Client: The site on this DUF6922 domain-containing protein mixes greasy helical side chains with charged arginines and aspartates. How does a nanobody cover the first while accommodating the second?

The target sequence: MKLPKFLKPLFWEYEFSKLGWPKDRETVILKILEHGDRNAILWLRQTEGDEGLREWITVREGRGLSPRTLRFWEVLLDLPHRKVTAWVKREQAGPWEQRLNPR

The starting nanobody: QVQLVESGGGLVQPGGSLRLSCAASGFTLSDYKMNWYRQVPGQGLEWVTSIKDVGDIKYADSVKGRFTVSRDNPKSTVSLQMNSLKPEDTGVYYCMAKPKKYTIYIHWGQGTQVTVSS

Backbone model:
Amino acid sequence: MKLPKFLKPLFWEYEFSKLGWPKDRETVILKILEHGDRNAILWLRQTEGDEGLREWITVREGRGLSPRTLRFWEVLLDLPHRKVTAWVKREQAGPWEQRLNPR
Amino acid sequence: QVQLVESGGGLVQPGGSLRLSCAASGFTLSDYKMNWYRQVPGQGLEWVTSIKDVGDIKYADSVKGRFTVSRDNPKSTVSLQMNSLKPEDTGVYYCMAKPKKYTIYIHWGQGTQVTVSS
């Protein structure tokens, strides 16, 4: 299945006409979670489902997502606050300062 | 019909203030956790604040001490008082209603533009 045309600007690095769902699911999810606008997010939630997105983020332990984005999805998807805080602190600390997290 | 309408955006100089309003219709506001989020140009969406009730308010670190959220359940409105505005606060501000029990019925407004520029 081809991606909706309105998503094209989000995928400027790719040949958009060759991207597909679910063929490129991992790439599409990551891009929309980190950079999507309101319409992209509404499409992704309808297409993948909130439980599917919750699982996708949790299995990856929030990797690939910035602290700002992790807090947004925490609120929208009711992700566990303690886990999201740990993921945020990991991203803020950088590789050389990664330590025990959380408060 | 469920509807959320944001208003109060505009152009303001750094250090200025704006008050955003979110008018809800078609549902009982007290059944919902209310949220503000924004989209900054060139970036994804950012959560700003949540208010479950008067005593249960959370803010993003980037706005703590500058922004104050409140709700008026009888008038079906949520307000966001934004003080000490910075250019980094520029974006489209959205109000979002999320049922206190479930996440599957999220209502979004169309947004109001806030521009902080000298």

Consultant: The structures, and whether a mutation helps, harms or preserves binding, are all computed rather than measured. Numbering runs sequentially along each chain, not by an antibody scheme.

At the start, the binder's framework residues Tyr37, Leu45, Trp47 and Trp108 cover a target patch that includes Ile41, Leu42, Phe72 and Val75. From the binder's CDR3 loop, Ile106 rests against target Leu76, and Lys98 pairs with target Asp78. Each round makes one mutation in the baseline, the best design so far.

Client: Say what lysine in place of Pro99, in CDR3, does to the interaction with the target.

Consultant: It tightens the predicted interaction greatly, and this variant becomes the baseline. Neither residue makes a lasting target contact, but nearby, binder Lys101 now meets target Asp78, while binder Tyr102 lies against target Arg54 and forms a backbone hydrogen bond to Asp78. A hydrogen bond from binder Gln43 to target Arg68 disappears. Proline restricts the backbone, so removing it may let the loop settle more favorably.

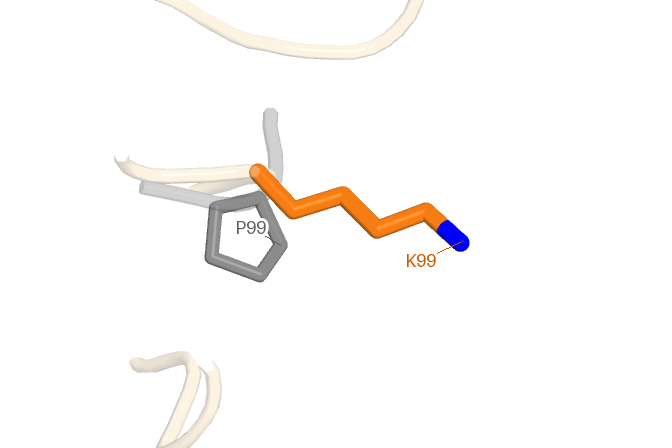
Lysine in place of Pro99, with the old side chain gray and the new one orange; target residues, blue in the close-ups, are too distant to appear here. The close-ups each come from a single predicted structure, whose polar contacts are dashed; a bond that most other predictions lack is treated as absent in the text.

Client: Is tyrosine in place of Ile106, also in CDR3, expected to make the binder hold less well than the baseline?

Consultant: Yes, weaker binding is predicted, so isoleucine stays. Tyrosine reaches target Leu42 and Arg45, hydrogen bonding to the latter, but gives up isoleucine's contact with target Leu76. Binder Trp108 also leaves Leu76, and binder Lys98 loses its hydrogen bond to the backbone of target Val75. The new contacts apparently fail to repay the disruption around Leu76.

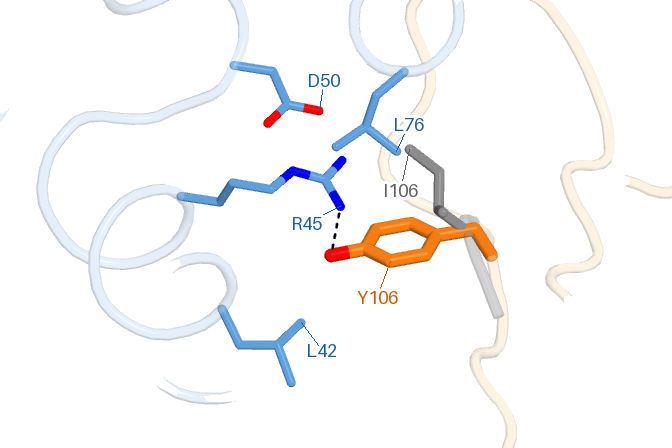
Tyrosine in place of Ile106, with target Leu42, Arg45, Asp50 and Leu76.

Client: Tell me what phenylalanine in place of Ser50, in CDR2, does to affinity.

Consultant: It lowers predicted affinity, and the baseline stands. Serine only grazes target Val75, and phenylalanine finds no consistent partner. The ring may be too bulky for this spot, though the contacts alone explain little.

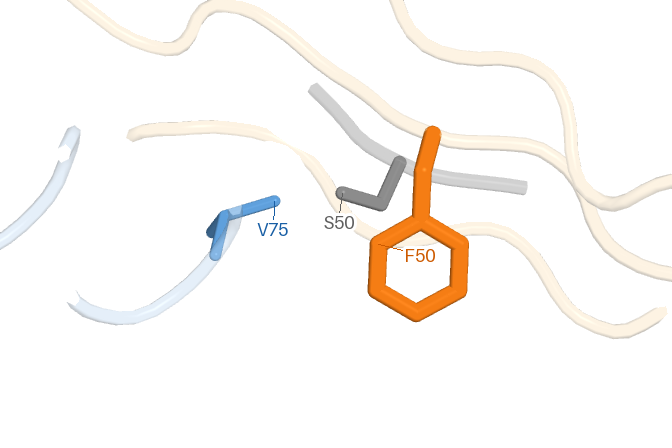
Phenylalanine in place of Ser50, with target Val75.

Client: Does methionine in place of Ile106 strengthen the binder's hold on the target?

Consultant: Yes, it strengthens predicted binding and is carried forward. Methionine keeps the contact with target Leu76 and adds one with target Arg45, although binder Trp108 loses a backbone hydrogen bond to target Arg38. A flexible, unbranched hydrophobic chain can plausibly span Leu76 and Arg45, whereas the rigid tyrosine ring trades one for the other.

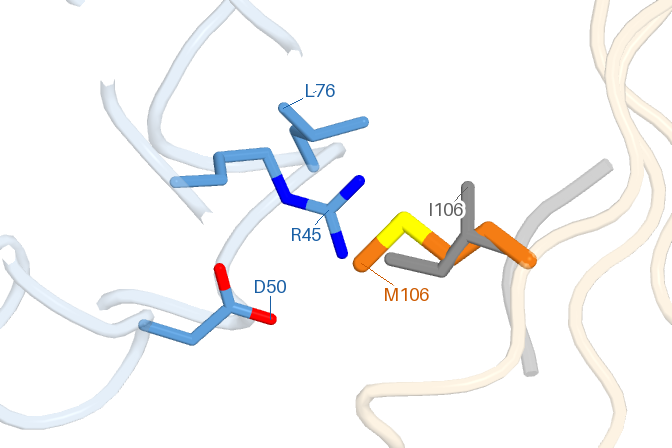
Methionine in place of Ile106, with target Arg45, Asp50 and Leu76.

Client: What does isoleucine in place of Leu29, in CDR1, do to the interaction?

Consultant: Nothing notable; the modelled interaction holds, and the baseline keeps leucine. Neither residue engages the target steadily, so exchanging these similar hydrophobic side chains probably leaves the interface undisturbed.

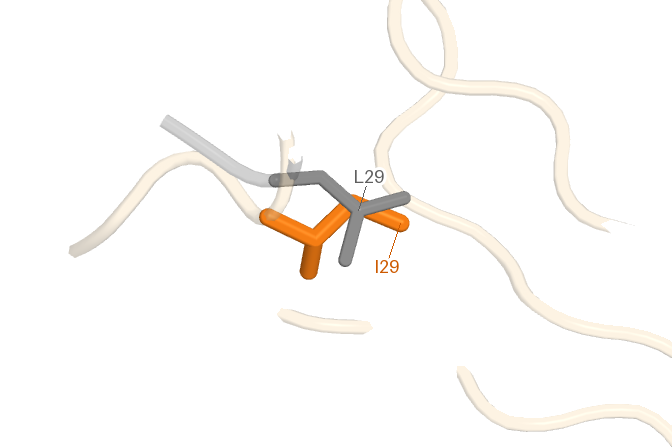
Isoleucine in place of Leu29, with no target residue near enough to show.

Client: Would one expect poorer binding with phenylalanine in place of Lys98, in CDR3?

Consultant: Yes, far weaker binding is expected, so lysine remains. It forms a salt bridge with target Asp78 and hydrogen bonds to the backbone of target Val75 and Leu76. These lie at the end of a helix, where exposed carbonyl oxygens suit a positive amino group. Phenylalanine offers neither charge nor a side-chain donor, which is the likely cause, but its placement is too uncertain to say what it touches.

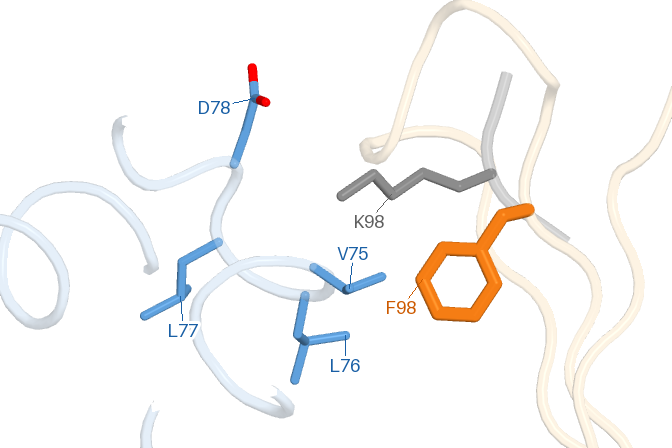
Phenylalanine in place of Lys98, with target Val75, Leu76, Leu77 and Asp78.

Client: Tell me how threonine in place of Ile104, in CDR3, affects affinity.

Consultant: It leaves computed affinity about the same, and the baseline is unchanged. Both residues form a backbone hydrogen bond to target Arg45 and sit against target Asp50. Those contacts seem not to require a hydrophobic side chain.

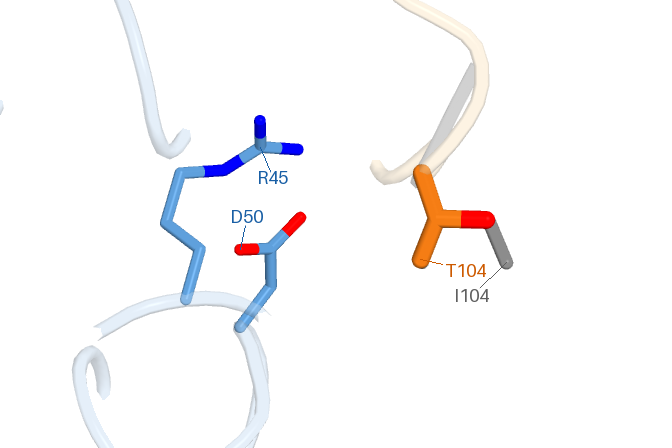
Threonine in place of Ile104, with target Arg45 and Asp50.

Client: Does glutamate in place of Thr103, next door in the loop, strengthen the hold?

Consultant: No, predicted binding gets weaker, and the mutation is dropped. In this baseline threonine brushes target Asp50. Glutamate has no stable contact, and binder Lys98 loses its hydrogen bond to the backbone of target Val75. Repulsion from Asp50 could contribute, as could a shift of the loop once threonine is gone.

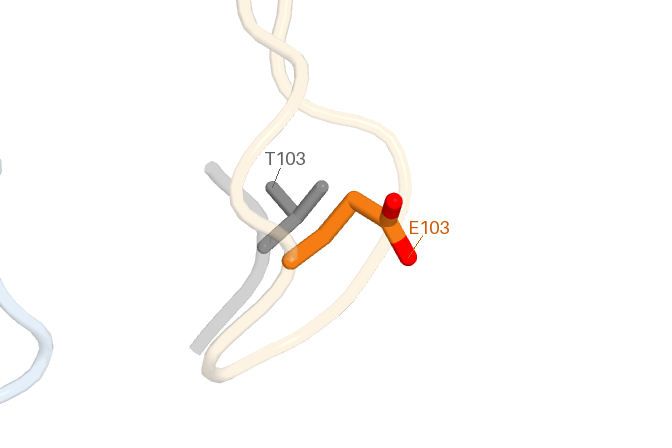
Glutamate in place of Thr103, with no target residue close enough to draw.

Client: Say what valine in place of Ile104 does to the interaction.

Consultant: Nothing notable in the prediction, so isoleucine stays. Valine only skims target Arg45 and Asp50, without the backbone hydrogen bond, while binder Tyr37 gains a contact with target Leu76. Either these changes offset each other or the contacts at position 104 contribute little.

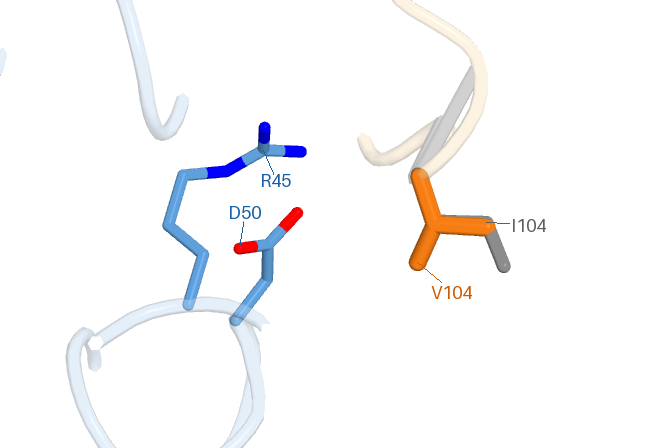
Valine in place of Ile104, with target Arg45 and Asp50.

Client: Is weaker binding predicted with valine in place of Met96, at the base of CDR3?

Consultant: No; better binding is predicted, and this becomes the baseline. Methionine lightly touches target Leu76, while valine has no regular target contact. The gains lie in the framework: binder Tyr37 meets target Leu76, binder Leu45 meets target Asp37, and binder Trp108 meets target Leu42. A smaller residue well suited to a beta strand may let these side chains fit more closely against the target.

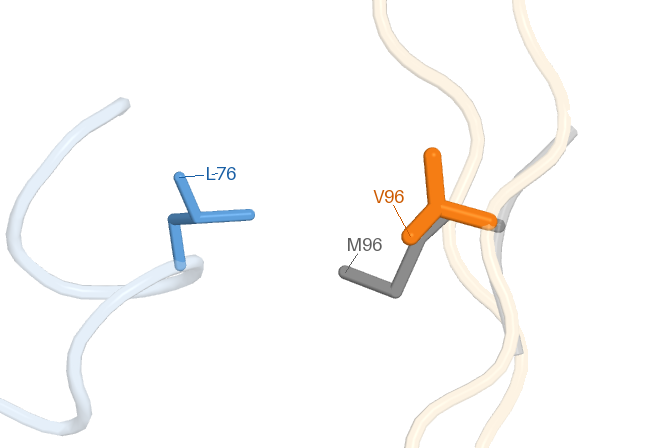
Valine in place of Met96, with target Leu76.

Client: Tell me what threonine in place of Lys52, in CDR2, does to affinity.

Consultant: It leaves predicted affinity essentially unchanged and is not adopted. Neither side chain has a persistent partner on the target, which probably explains why losing the charge matters so little.

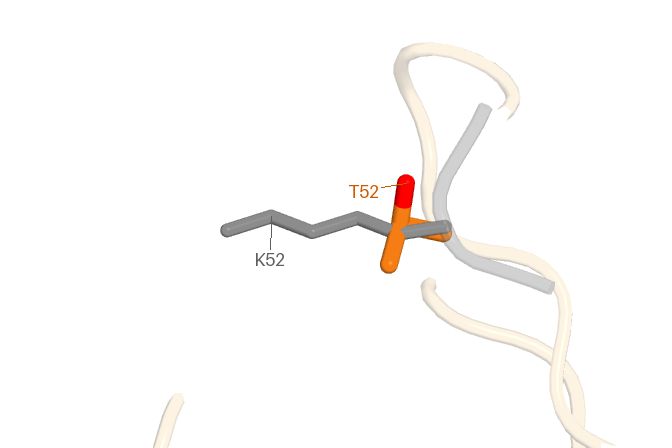
Threonine in place of Lys52, with no target residue within drawing range.

Client: Does isoleucine in place of Thr103 give the binder a firmer grip?

Consultant: No, modelled binding weakens, so threonine is retained. Its glancing contacts with target Arg45 and Asp50 vanish. Binder Lys101 also parts from target Asp78, binder Tyr102 from target Arg54, and binder Leu45 from target Asp37. Isoleucine is uncharged and branched like threonine, so charge cannot be the whole story at this position. Threonine's small size or its hydroxyl may support the loop's shape.

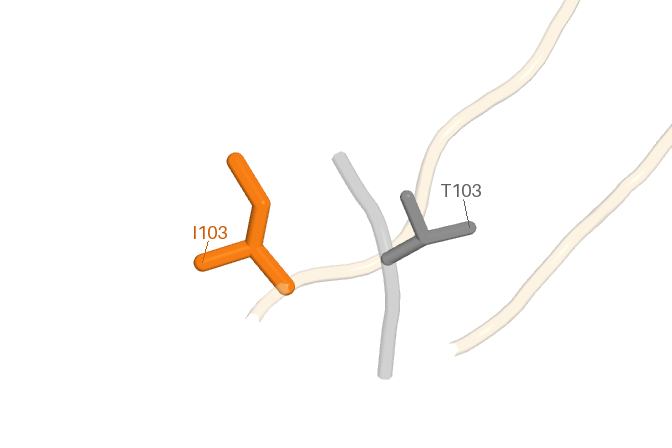
Isoleucine in place of Thr103, with no target residue near enough to appear.

Client: Say what tyrosine in place of Ser50 does to the interaction.

Consultant: It loosens the predicted interaction sharply, and serine stays. Tyrosine, like serine, makes only marginal contact with target Val75. Meanwhile binder Ile104 loses its contacts with target Arg45 and Asp50, and binder Leu45 leaves target Asp37. Together with the phenylalanine round, this suggests that an aromatic ring here fits poorly and earns no useful packing.

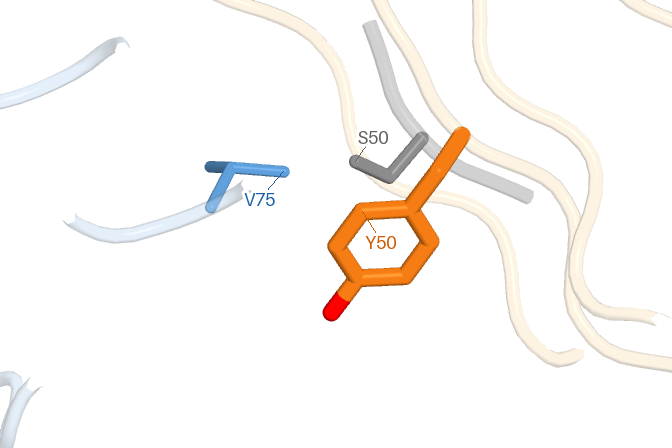
Tyrosine in place of Ser50, with target Val75.

Client: Is the variant with asparagine in place of Ile104 expected to bind less well?

Consultant: No, comparable binding is expected, and the baseline stands. Asparagine preserves the backbone hydrogen bond to target Arg45 and the contact with target Asp50, though binder Tyr102 loses touch with target Arg54. With threonine and valine also tolerated, this position seems fairly indifferent to polarity among modestly sized side chains.

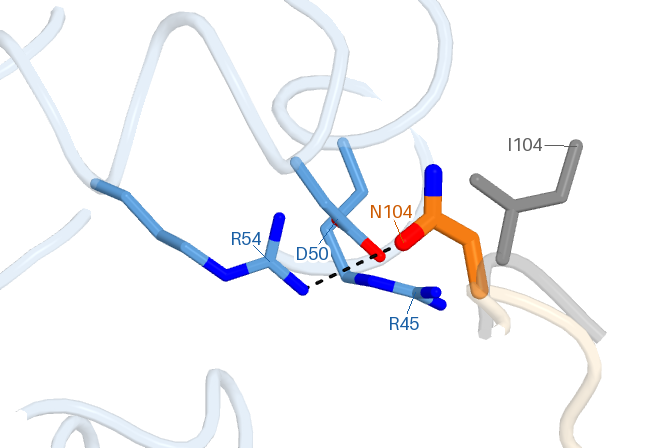
Asparagine in place of Ile104, with target Arg45, Asp50 and Arg54.

Client: What does isoleucine in place of Tyr105, in CDR3, do to affinity?

Consultant: Computed affinity stays about level, and tyrosine is kept. Neither residue holds a direct contact, yet the loop's interactions change. Binder Lys101 and Tyr102 lose contacts with target Asp78, Tyr102 leaves target Arg54, and binder Lys100 comes near that arginine, positive beside positive. Those changes look unfavorable, so the contacts do not explain the even outcome.

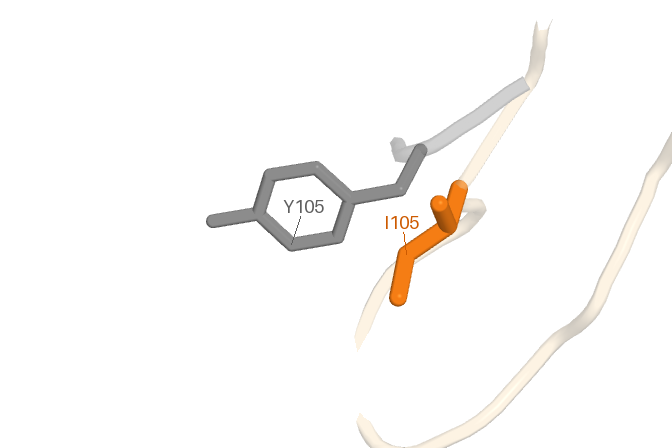
Isoleucine in place of Tyr105, with no target residue close enough to show.

Client: Does tryptophan in place of Thr103 strengthen the hold on the target?

Consultant: No, predicted binding gets much weaker, and the mutation is discarded. Where threonine just grazes target Arg45 and Asp50, tryptophan presses against target Asp50 and Glu51. However, binder Gly44 and Leu45 lose their backbone hydrogen bonds to target Arg68, and Leu45 also loses target Asp37. The large ring may shift the binder, gaining local contact at the framework's expense.

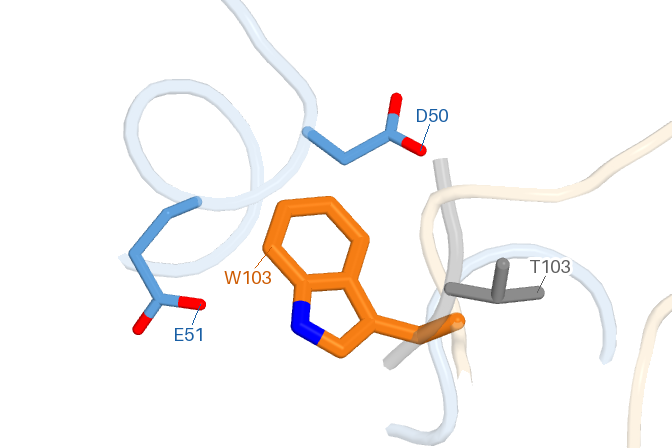
Tryptophan in place of Thr103, with target Asp50 and Glu51.

Client: Which design comes out best overall?

Consultant: The one combining valine in place of Met96, lysine in place of Pro99 and methionine in place of Ile106. It is predicted to bind far better than the starting nanobody, and its interface is modelled with confidence.

Its sequence: QVQLVESGGGLVQPGGSLRLSCAASGFTLSDYKMNWYRQVPGQGLEWVTSIKDVGDIKYADSVKGRFTVSRDNPKSTVSLQMNSLKPEDTGVYYCVAKKKKYTIYMHWGQGTQVTVSS

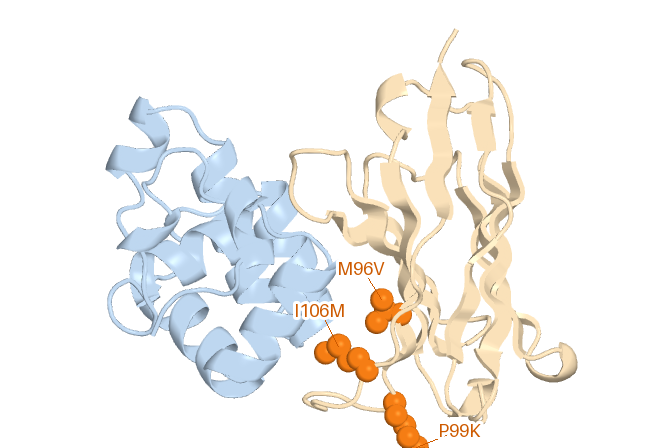
The whole final complex, with the target pale blue, the binder pale orange and the side chains that differ from the start as orange spheres.

Client: So what does this target want from a binder?

Consultant: The predictions favor an aromatic and aliphatic framework face, with binder Tyr37, Leu45, Trp47 and Trp108 covering target Ile41, Leu42, Phe72, Val75 and Leu76. Hydrogen bonds border it, from binder Gln39 to target Gly36, binder Gly44 and Leu45 to target Arg68, and binder Gly109 to target Arg38. No round varies these positions, so their roles rest on the modelled structure alone.

In CDR3, the predictions favor lysine at 98 to meet the target's helix end and Asp78, and a flexible hydrophobic methionine at 106 to reach both Arg45 and Leu76. They also favor compact valine at 96 and lysine over proline at 99, both apparently acting through other residues, including Lys101 and Tyr102 in the latter case. Small, polar threonine is preferred at 103, while positions 29, 52, 104 and 105 tolerate the substitutions tried without benefiting.

They disfavor aromatic rings at 50, phenylalanine at 98, tyrosine at 106, and larger residues at 103, whether acidic or hydrophobic. A bulky side chain's new contacts are a poor predicted bargain when they cost the binder its packing against target Leu76 or its hydrogen bonds to target Arg68.